Client: The target is PriB, a bacterial replication restart protein: MNTLELSARVLECGAMRHTPAGLPALELLLVHESEVVEAGHPRRVELTISAVALGDLALLLADTPLGTEMQVQGFLAPARKDSVKVKLHLQQARRIAGSMGRDPLVG

The starting antibody Fv is: VH: EVQLQQSGAELVRPGALVKLSCKASGFTDTNYAIHWVKQRPEQGLELIGWIAPSRNIIIYDPKFQDKASITADTSSNTAYLQLSSLTSEDTAVYYCARVDEEGNAYWGQGTTLTVSS VL: DIKMTQSPSSMSASLGESVTITCKASRDIDEIVSWYQQKPWKSPKTLIYYADRLADGVPSRFSGSGSGQDYSLTISSLESDDTATYYCLQLYDSLWTFGSGTKLELK

Predicted starting complex, target first:
Amino acid sequence: MNTLELSARVLECGAMRHTPAGLPALELLLVHESEVVEAGHPRRVELTISAVALGDLALLLADTPLGTEMQVQGFLAPARKDSVKVKLHLQQARRIAGSMGRDPLVG
Amino acid sequence: EVQLQQSGAELVRPGALVKLSCKASGFTDTNYAIHWVKQRPEQGLELIGWIAPSRNIIIYDPKFQDKASITADTSSNTAYLQLSSLTSEDTAVYYCARVDEEGNAYWGQGTTLTVSS
Amino acid sequence: DIKMTQSPSSMSASLGESVTITCKASRDIDEIVSWYQQKPWKSPKTLIYYADRLADGVPSRFSGSGSGQDYSLTISSLESDDTATYYCLQLYDSLWTFGSGTKLELK
């Protein structure tokens, strides 16, 4: 089993690109903040993780406003061959705050 | 056995229009892209653009946006490159390439286009 | 657009020697780079894909390496049949870009 669920905000959203075979691909940088209990003690967690969406999910997430809050699900894979650094490969994403970014320029 | 077979050499006059073809055989996947690449005599390779037929995606290099038209017929497994308003700068060998998801490319044999006044 | 700066533009070498050809990308391309051999009057032939994967039927004296922006092709135990032009190619972006090529001649 290799499954990760995470609530996160979009910190960066890359331009749409395509894999060599023409599959849409979108790079994202996600930030997560929470408080969890670890060994009976509360602990604050702040996490930034690189993510990638492929295919139809990439198309759905294109041009996602920065600061958009999402619940995501996917799996972890090495960022590159033999790396201990990981990237979150998104399989599902749901916007939480009505699909609008948190920081619009117009008040 | 996979193969990309390109159409034969073309000799045309300036201002003409030509349509080159690239027929794939032996491939079993349905999600692919066909890339068109230009090589002028004694020069390097440059991308014209590509088509992913099952996804309805066509992307052109800006240098070729007003020169080239890329289409495909999935029923015959054939991709096409149409070049318009031909000039001597269009004299080149044109390759098609089909790339798998790992980035390994299969190349056609090339089509020589000569634009001569 | 991602620029691939390939060097050298030409080189001569003796049978049995080892040579290295380099490409520098204008940005990190996530190791999505291939190396091609082209002999006169022939279409390109894939040698290496995904930075360091050897294509089927290619002798193991060809090897690729690199990460981030810096990539190389090494040809060891040079043979007279290795006289050709070699190109790098980035496939990370939606628009391919090729290196300018390296013409290798065997003495």

How does it sit?

Consultant: Every pose and binding verdict here comes from computation, not measurement. Numbering runs sequentially along each chain, and residues without a VH or VL label are PriB's. The Fv surrounds the stretch from Arg17 to Pro24. VH Val99, VL Ile32 and VL Leu91 enclose Pro20, VH Trp50 lies against His18 and Gly22, and VL carboxylates pair with Arg80, Lys81 and Lys87.

Client: VH Ala33 touches Ala21, VH Arg55 touches Leu23, and VH Glu101 hydrogen-bonds to Thr19. Does VH A33S/R55Y/E101D improve binding?

Consultant: No, predicted binding is on a par. The serine bonds to Pro20's backbone and the tyrosine covers Gly22 and Leu23, but the shorter aspartate loses Thr19. Gains and losses may cancel.

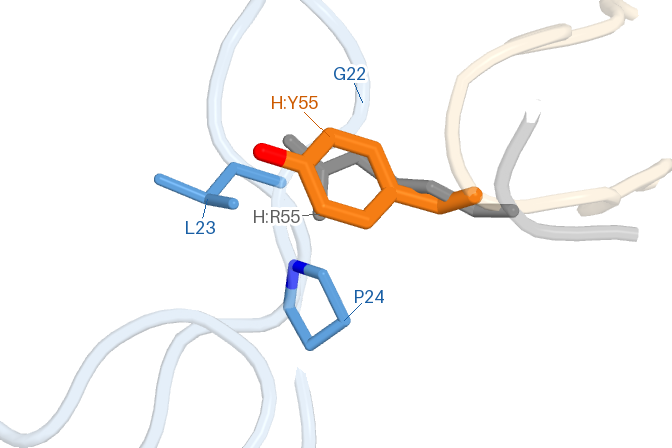
VH R55Y near Gly22, Leu23 and Pro24, with the old side chain gray, the new orange and the target blue. Here and below, any dashes link polar atoms that lie close in one sampled model; only those that persist from model to model count as bonds in the text.

Client: VH Ala52 grazes Gly22, VH Ile57 rests on Pro24, and VL Glu31 pairs with Arg80. Does VH A52N/I57V with VL E31D make a stronger partner?

Consultant: No, an equivalent one in the model. The asparagine bonds to Ala21's backbone, perhaps offsetting the lost Pro24 contact and Arg80 salt bridge.

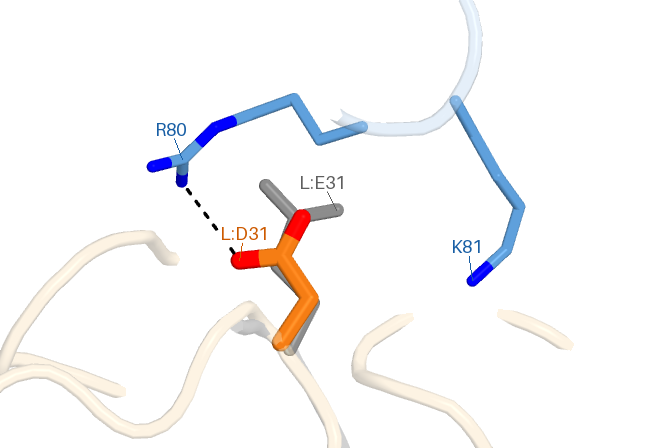
VL E31D beside Arg80 and Lys81.

Client: VH Ile59 brushes His18, VH Glu101 bonds to Thr19, and VL Ser94 bonds to and lies against His18. Does VH I59F/E101P with VL S94N make a better binder?

Consultant: No, a worse one is predicted. Phenylalanine meets His18 and asparagine keeps the bonds there, but proline cannot bond to Thr19, and VH Ala33 leaves Ala21. Proline may distort the loop, though no swap is isolated.

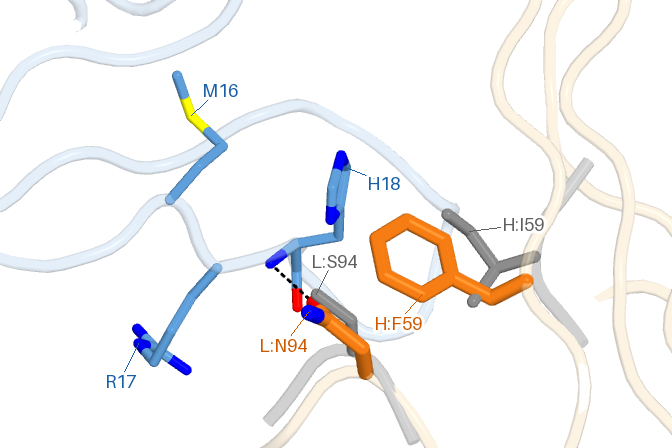
VL S94N and VH I59F near Met16, Arg17 and His18.

Client: VH Asp100 skims Pro20 and Ala21. Which way does VH D100N push binding?

Consultant: Nowhere; the prediction stays put. Asparagine only skims Ala21, so the charge seems dispensable.

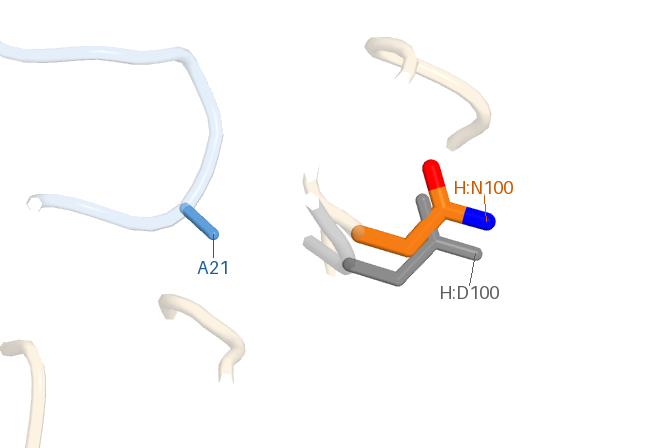
VH D100N beside Ala21.

Client: VH Ala33 touches Ala21, VH Ala52 grazes Gly22, and VL Asp52 pairs with Lys81. Is VH A33Y/A52L with VL D52K favourable?

Consultant: No, it is predicted to be very unfavourable, and no reliable pose emerges. The larger side chains may crowd the target loop, while the lysine could repel Lys81.

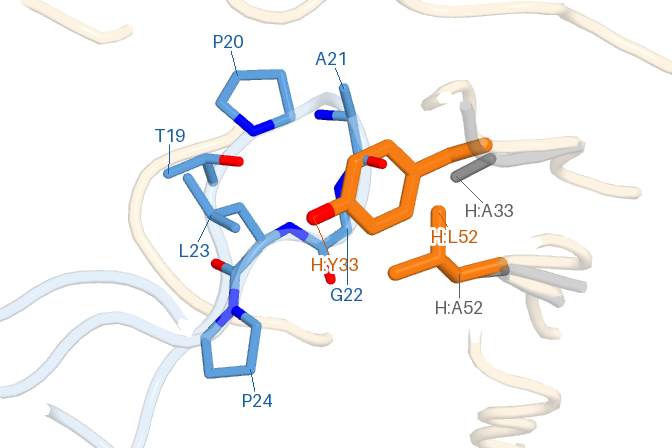
VH A33Y/A52L laid onto the earlier pose, alongside Thr19 through Pro24.

Client: VH Tyr32 brushes Ala21, VH Ala52 grazes Gly22, and VL Asp93 skims Arg17 and His18. True or false: VH Y32N/A52P with VL D93V binds less well than the current lead.

Consultant: True, by prediction. Proline reaches His18, but the other two lose contact, and VH's packing on Ala21, Leu23 and Pro24 disappears. The VH loops probably shift.

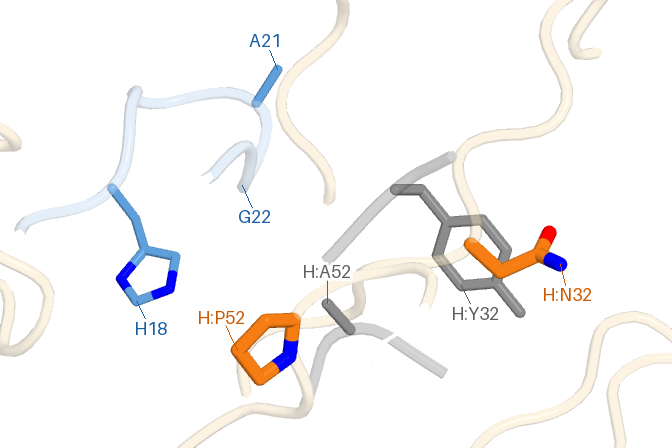
VH Y32N/A52P near His18, Ala21 and Gly22.

Client: VH Val99 touches Pro20, VL Asp30 pairs with Lys87 near Glu27, and VL Tyr92 lies against Arg17 with a backbone hydrogen bond. Does VH V99I with VL D30Y/Y92L improve binding?

Consultant: No, modelled binding declines. Isoleucine keeps Pro20, the new tyrosine trades the salt bridge for contact with Arg80, and leucine hardly reaches Arg17. An aromatic ring may suit arginine's flat guanidinium group better.

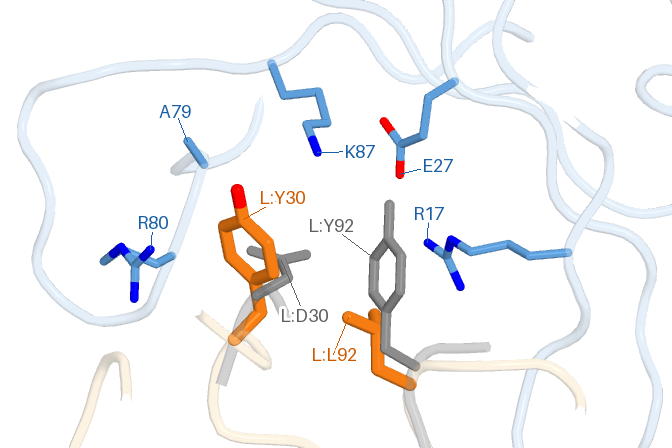
VL D30Y/Y92L near Arg17, Glu27, Ala79, Arg80 and Lys87.

Client: VH Tyr32 brushes Ala21, VH Ala52 grazes Gly22, and VL Val33 has no lasting contact. Does VH Y32F/A52N with VL V33I make a stronger partner?

Consultant: No, they compute as equivalent. Asparagine again bonds to Ala21's backbone, while the other contacts are unchanged. The tyrosine hydroxyl looks unnecessary.

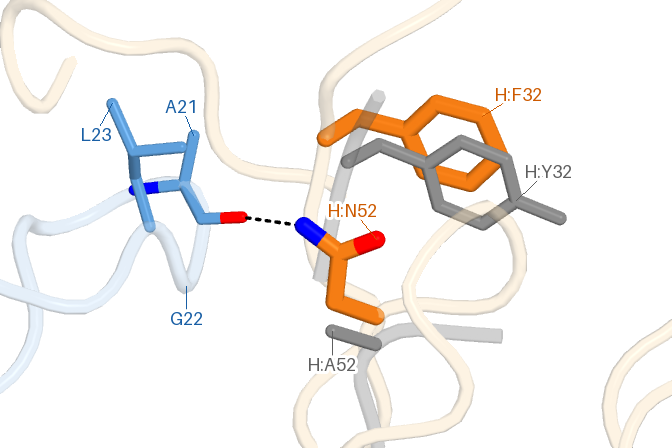
VH Y32F/A52N near Ala21, Gly22 and Leu23.

Client: VH Ala52 and VH Asp100 lightly touch the target loop, and VL Ser94 bonds to His18. Does VH A52N/D100N with VL S94G make a better binder?

Consultant: Yes, the prediction says so, and this mutant becomes the current lead. VH Asn52 bonds to Ala21's backbone, as does VH Glu101, while VH Asn100 stays peripheral. VL Gly94 bonds backbone to backbone with His18, and VL Asp93 engages Arg17 and His18. Glycine may let the loop settle closer. Both VH swaps appear in earlier neutral mutants, but the glycine is never tested alone.

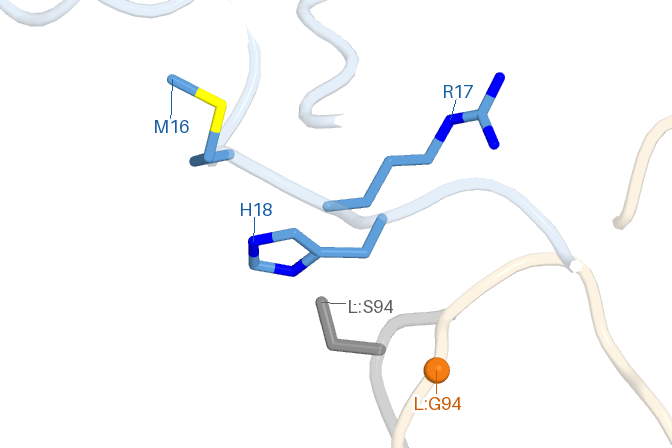
VL S94G beside Met16, Arg17 and His18.

Client: VH Tyr32 still only brushes Ala21. Which way does VH Y32G push binding?

Consultant: Downward, in the model. Glycine keeps that faint contact, but neighbouring VH Ala33 no longer packs against Ala21. The ring probably supports its own loop.

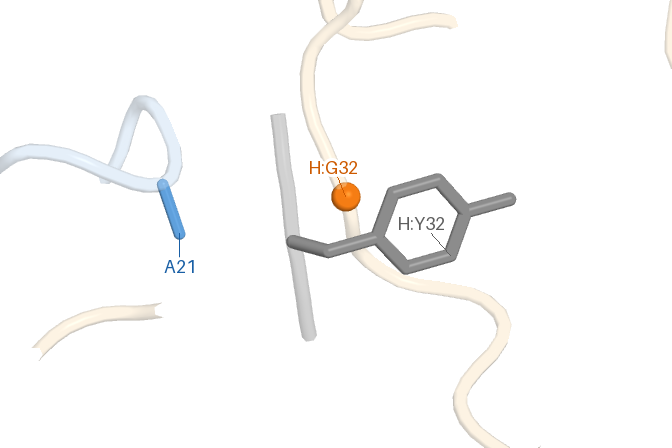
VH Y32G beside Ala21.

Client: VH Asn31 grazes Ala21. Is VH N31M favourable?

Consultant: It is predicted to be neutral. Methionine only skims Ala21 and Leu23, probably burying too little to matter.

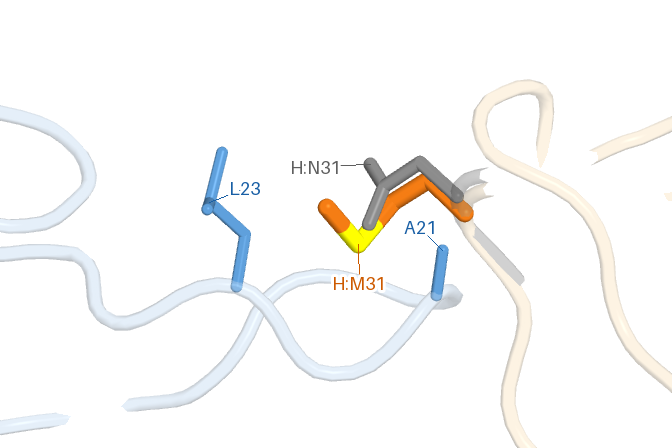
VH N31M near Ala21 and Leu23.

Client: VH Tyr32 brushes Ala21, VH Ile57 rests on Pro24, and VL Tyr92 lies against and bonds to Arg17. True or false: VH Y32I/I57L with VL Y92L binds less well than the current lead.

Consultant: True, and the predicted drop is large. The new VH residues meet Ala21 and Pro24, but the VL leucine loses Arg17, and VH Asn52's bond moves to Gly22. Removing both rings may unsettle both sides of the interface.

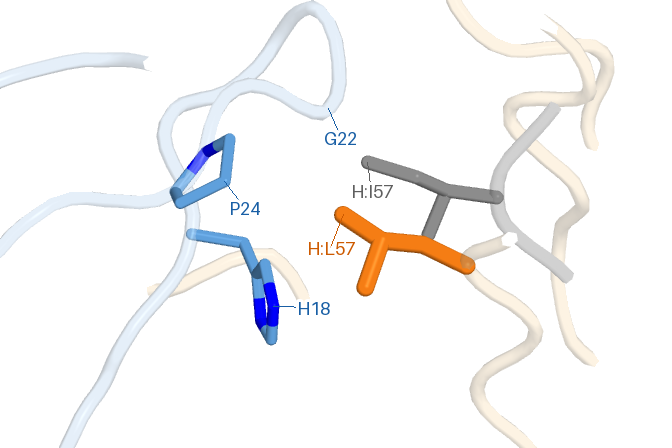
VH I57L near His18, Gly22 and Pro24.

Client: VL Trp96 makes no lasting target contact. Does VL W96R improve binding?

Consultant: Yes, predicted binding improves, making this the current lead. Arginine lies against Pro20 and bonds to the backbone of His18, Thr19 and Pro20. Its reach and multiple donors likely suit those carbonyls, outweighing lost contacts from VL Tyr92 and VL Asp93 to Arg17 and His18.

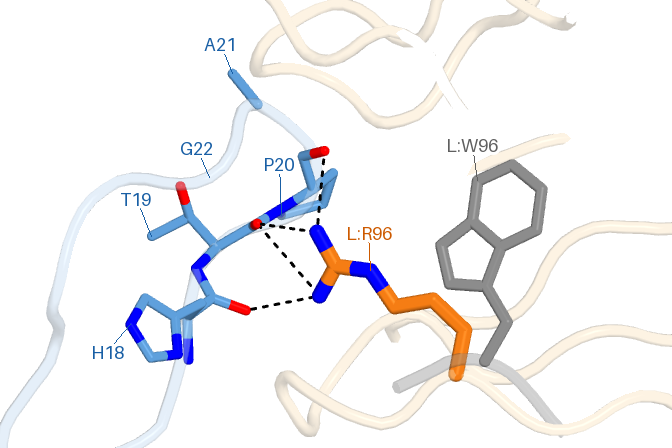
VL W96R beside His18 through Gly22.

Client: VL Ile32 touches Pro20, VL Tyr50 has no stable contact, and VL Tyr92 lies against Arg17. Does VL I32P/Y50Q/Y92R make a stronger partner?

Consultant: No, a weaker one is expected. Proline scarcely reaches Pro20, glutamine adds no contact, and the arginine sits against Arg17. Lost packing and charge repulsion could both contribute.

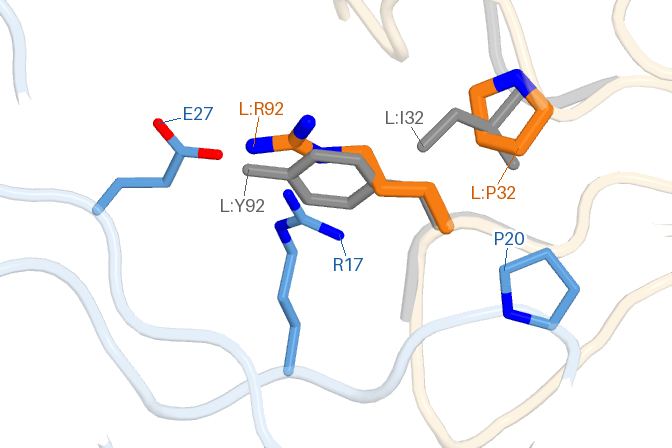
VL I32P/Y92R near Arg17, Pro20 and Glu27.

Client: VH Asn52 bonds to Ala21, VH Val99 touches Pro20, and VL Asp93 skims Arg17 and His18. Does VH N52T/V99W with VL D93A make a better binder?

Consultant: No, the model makes it far worse. Threonine loses the bond, alanine stays peripheral, and tryptophan keeps Pro20, but VH Ala33 and VH Arg55 lose their packing. The bulky ring may displace the target loop.

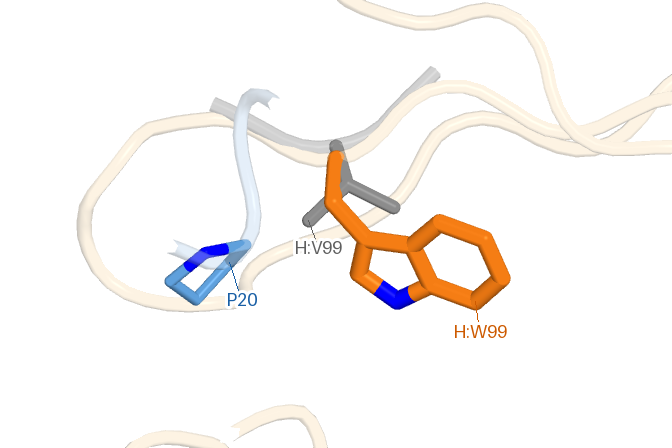
VH V99W beside Pro20.

Client: VL Val33 has no lasting contact. Which way does VL V33I alone push binding?

Consultant: Nowhere, by prediction. Isoleucine also stays clear of PriB, which likely explains it.

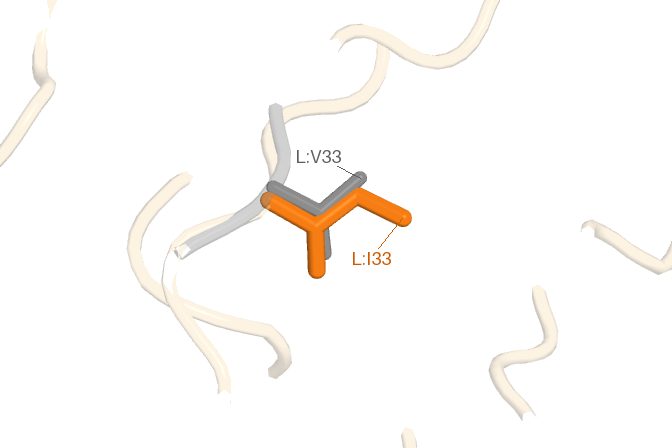
VL V33I, with no target residue close enough to draw.

Client: VH Asn52 bonds to Ala21, VL Tyr50 has no stable contact, and VL Asp93 skims Arg17 and His18. Is VH N52P with VL Y50G/D93L favourable?

Consultant: No, it computes as strongly unfavourable, without a dependable pose. Proline cannot donate asparagine's hydrogen bond, but there are no contacts to identify the cause.

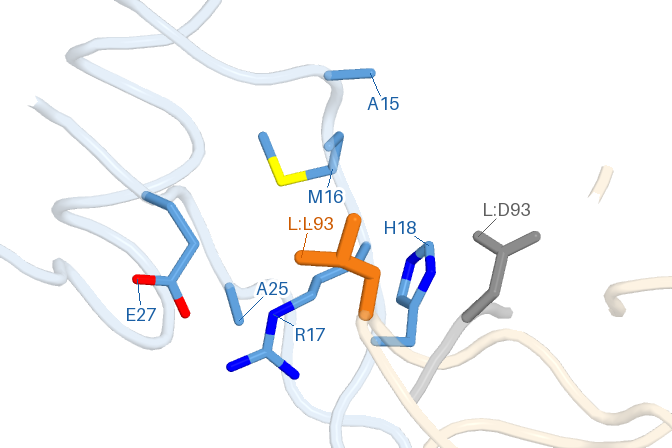
VL D93L laid onto the earlier pose, near Ala15 through His18, Ala25 and Glu27.

Client: Which design is best overall?

Consultant: The one carrying VH A52N/D100N and VL S94G/W96R: VH: EVQLQQSGAELVRPGALVKLSCKASGFTDTNYAIHWVKQRPEQGLELIGWINPSRNIIIYDPKFQDKASITADTSSNTAYLQLSSLTSEDTAVYYCARVNEEGNAYWGQGTTLTVSS VL: DIKMTQSPSSMSASLGESVTITCKASRDIDEIVSWYQQKPWKSPKTLIYYADRLADGVPSRFSGSGSGQDYSLTISSLESDDTATYYCLQLYDGLRTFGSGTKLELK

Its predicted binding is far better than the start's, with moderate confidence in the interface.

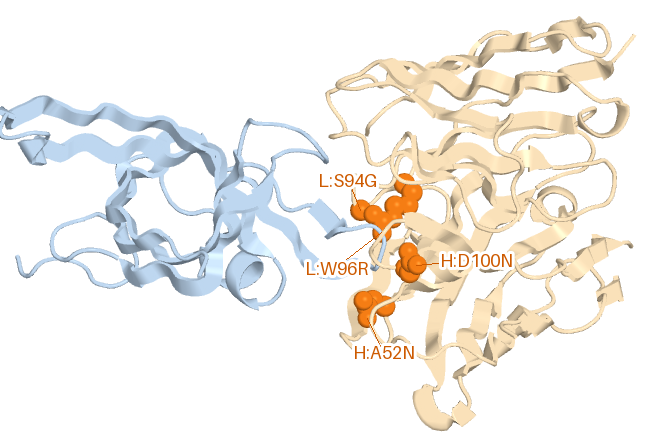
The final complex, target pale blue and binder pale orange, with changed side chains as orange spheres.

Client: What does PriB want from a binder?

Consultant: The predictions favour hydrogen bonds to the backbone from His18 to Ala21, above all from VL Arg96, with VH Asn52 and VL Gly94 helping as part of a combination. They favour aliphatic side chains around Pro20 at VH Val99, VL Ile32 and VL Leu91, and a small residue at VH 33. Aromatic rings suit VL 92 against Arg17 and VH 32 as loop support. VH Trp50 and VH Ile57 keep their packing, and VH Glu101 reaches Thr19, whereas VL's starting salt bridges do not persist.

They disfavour glycine at VH 32 and, judging only from combined swaps, bulk at VH 33 or 99, prolines in the contact loops, and positive charge facing Arg17 or Lys81.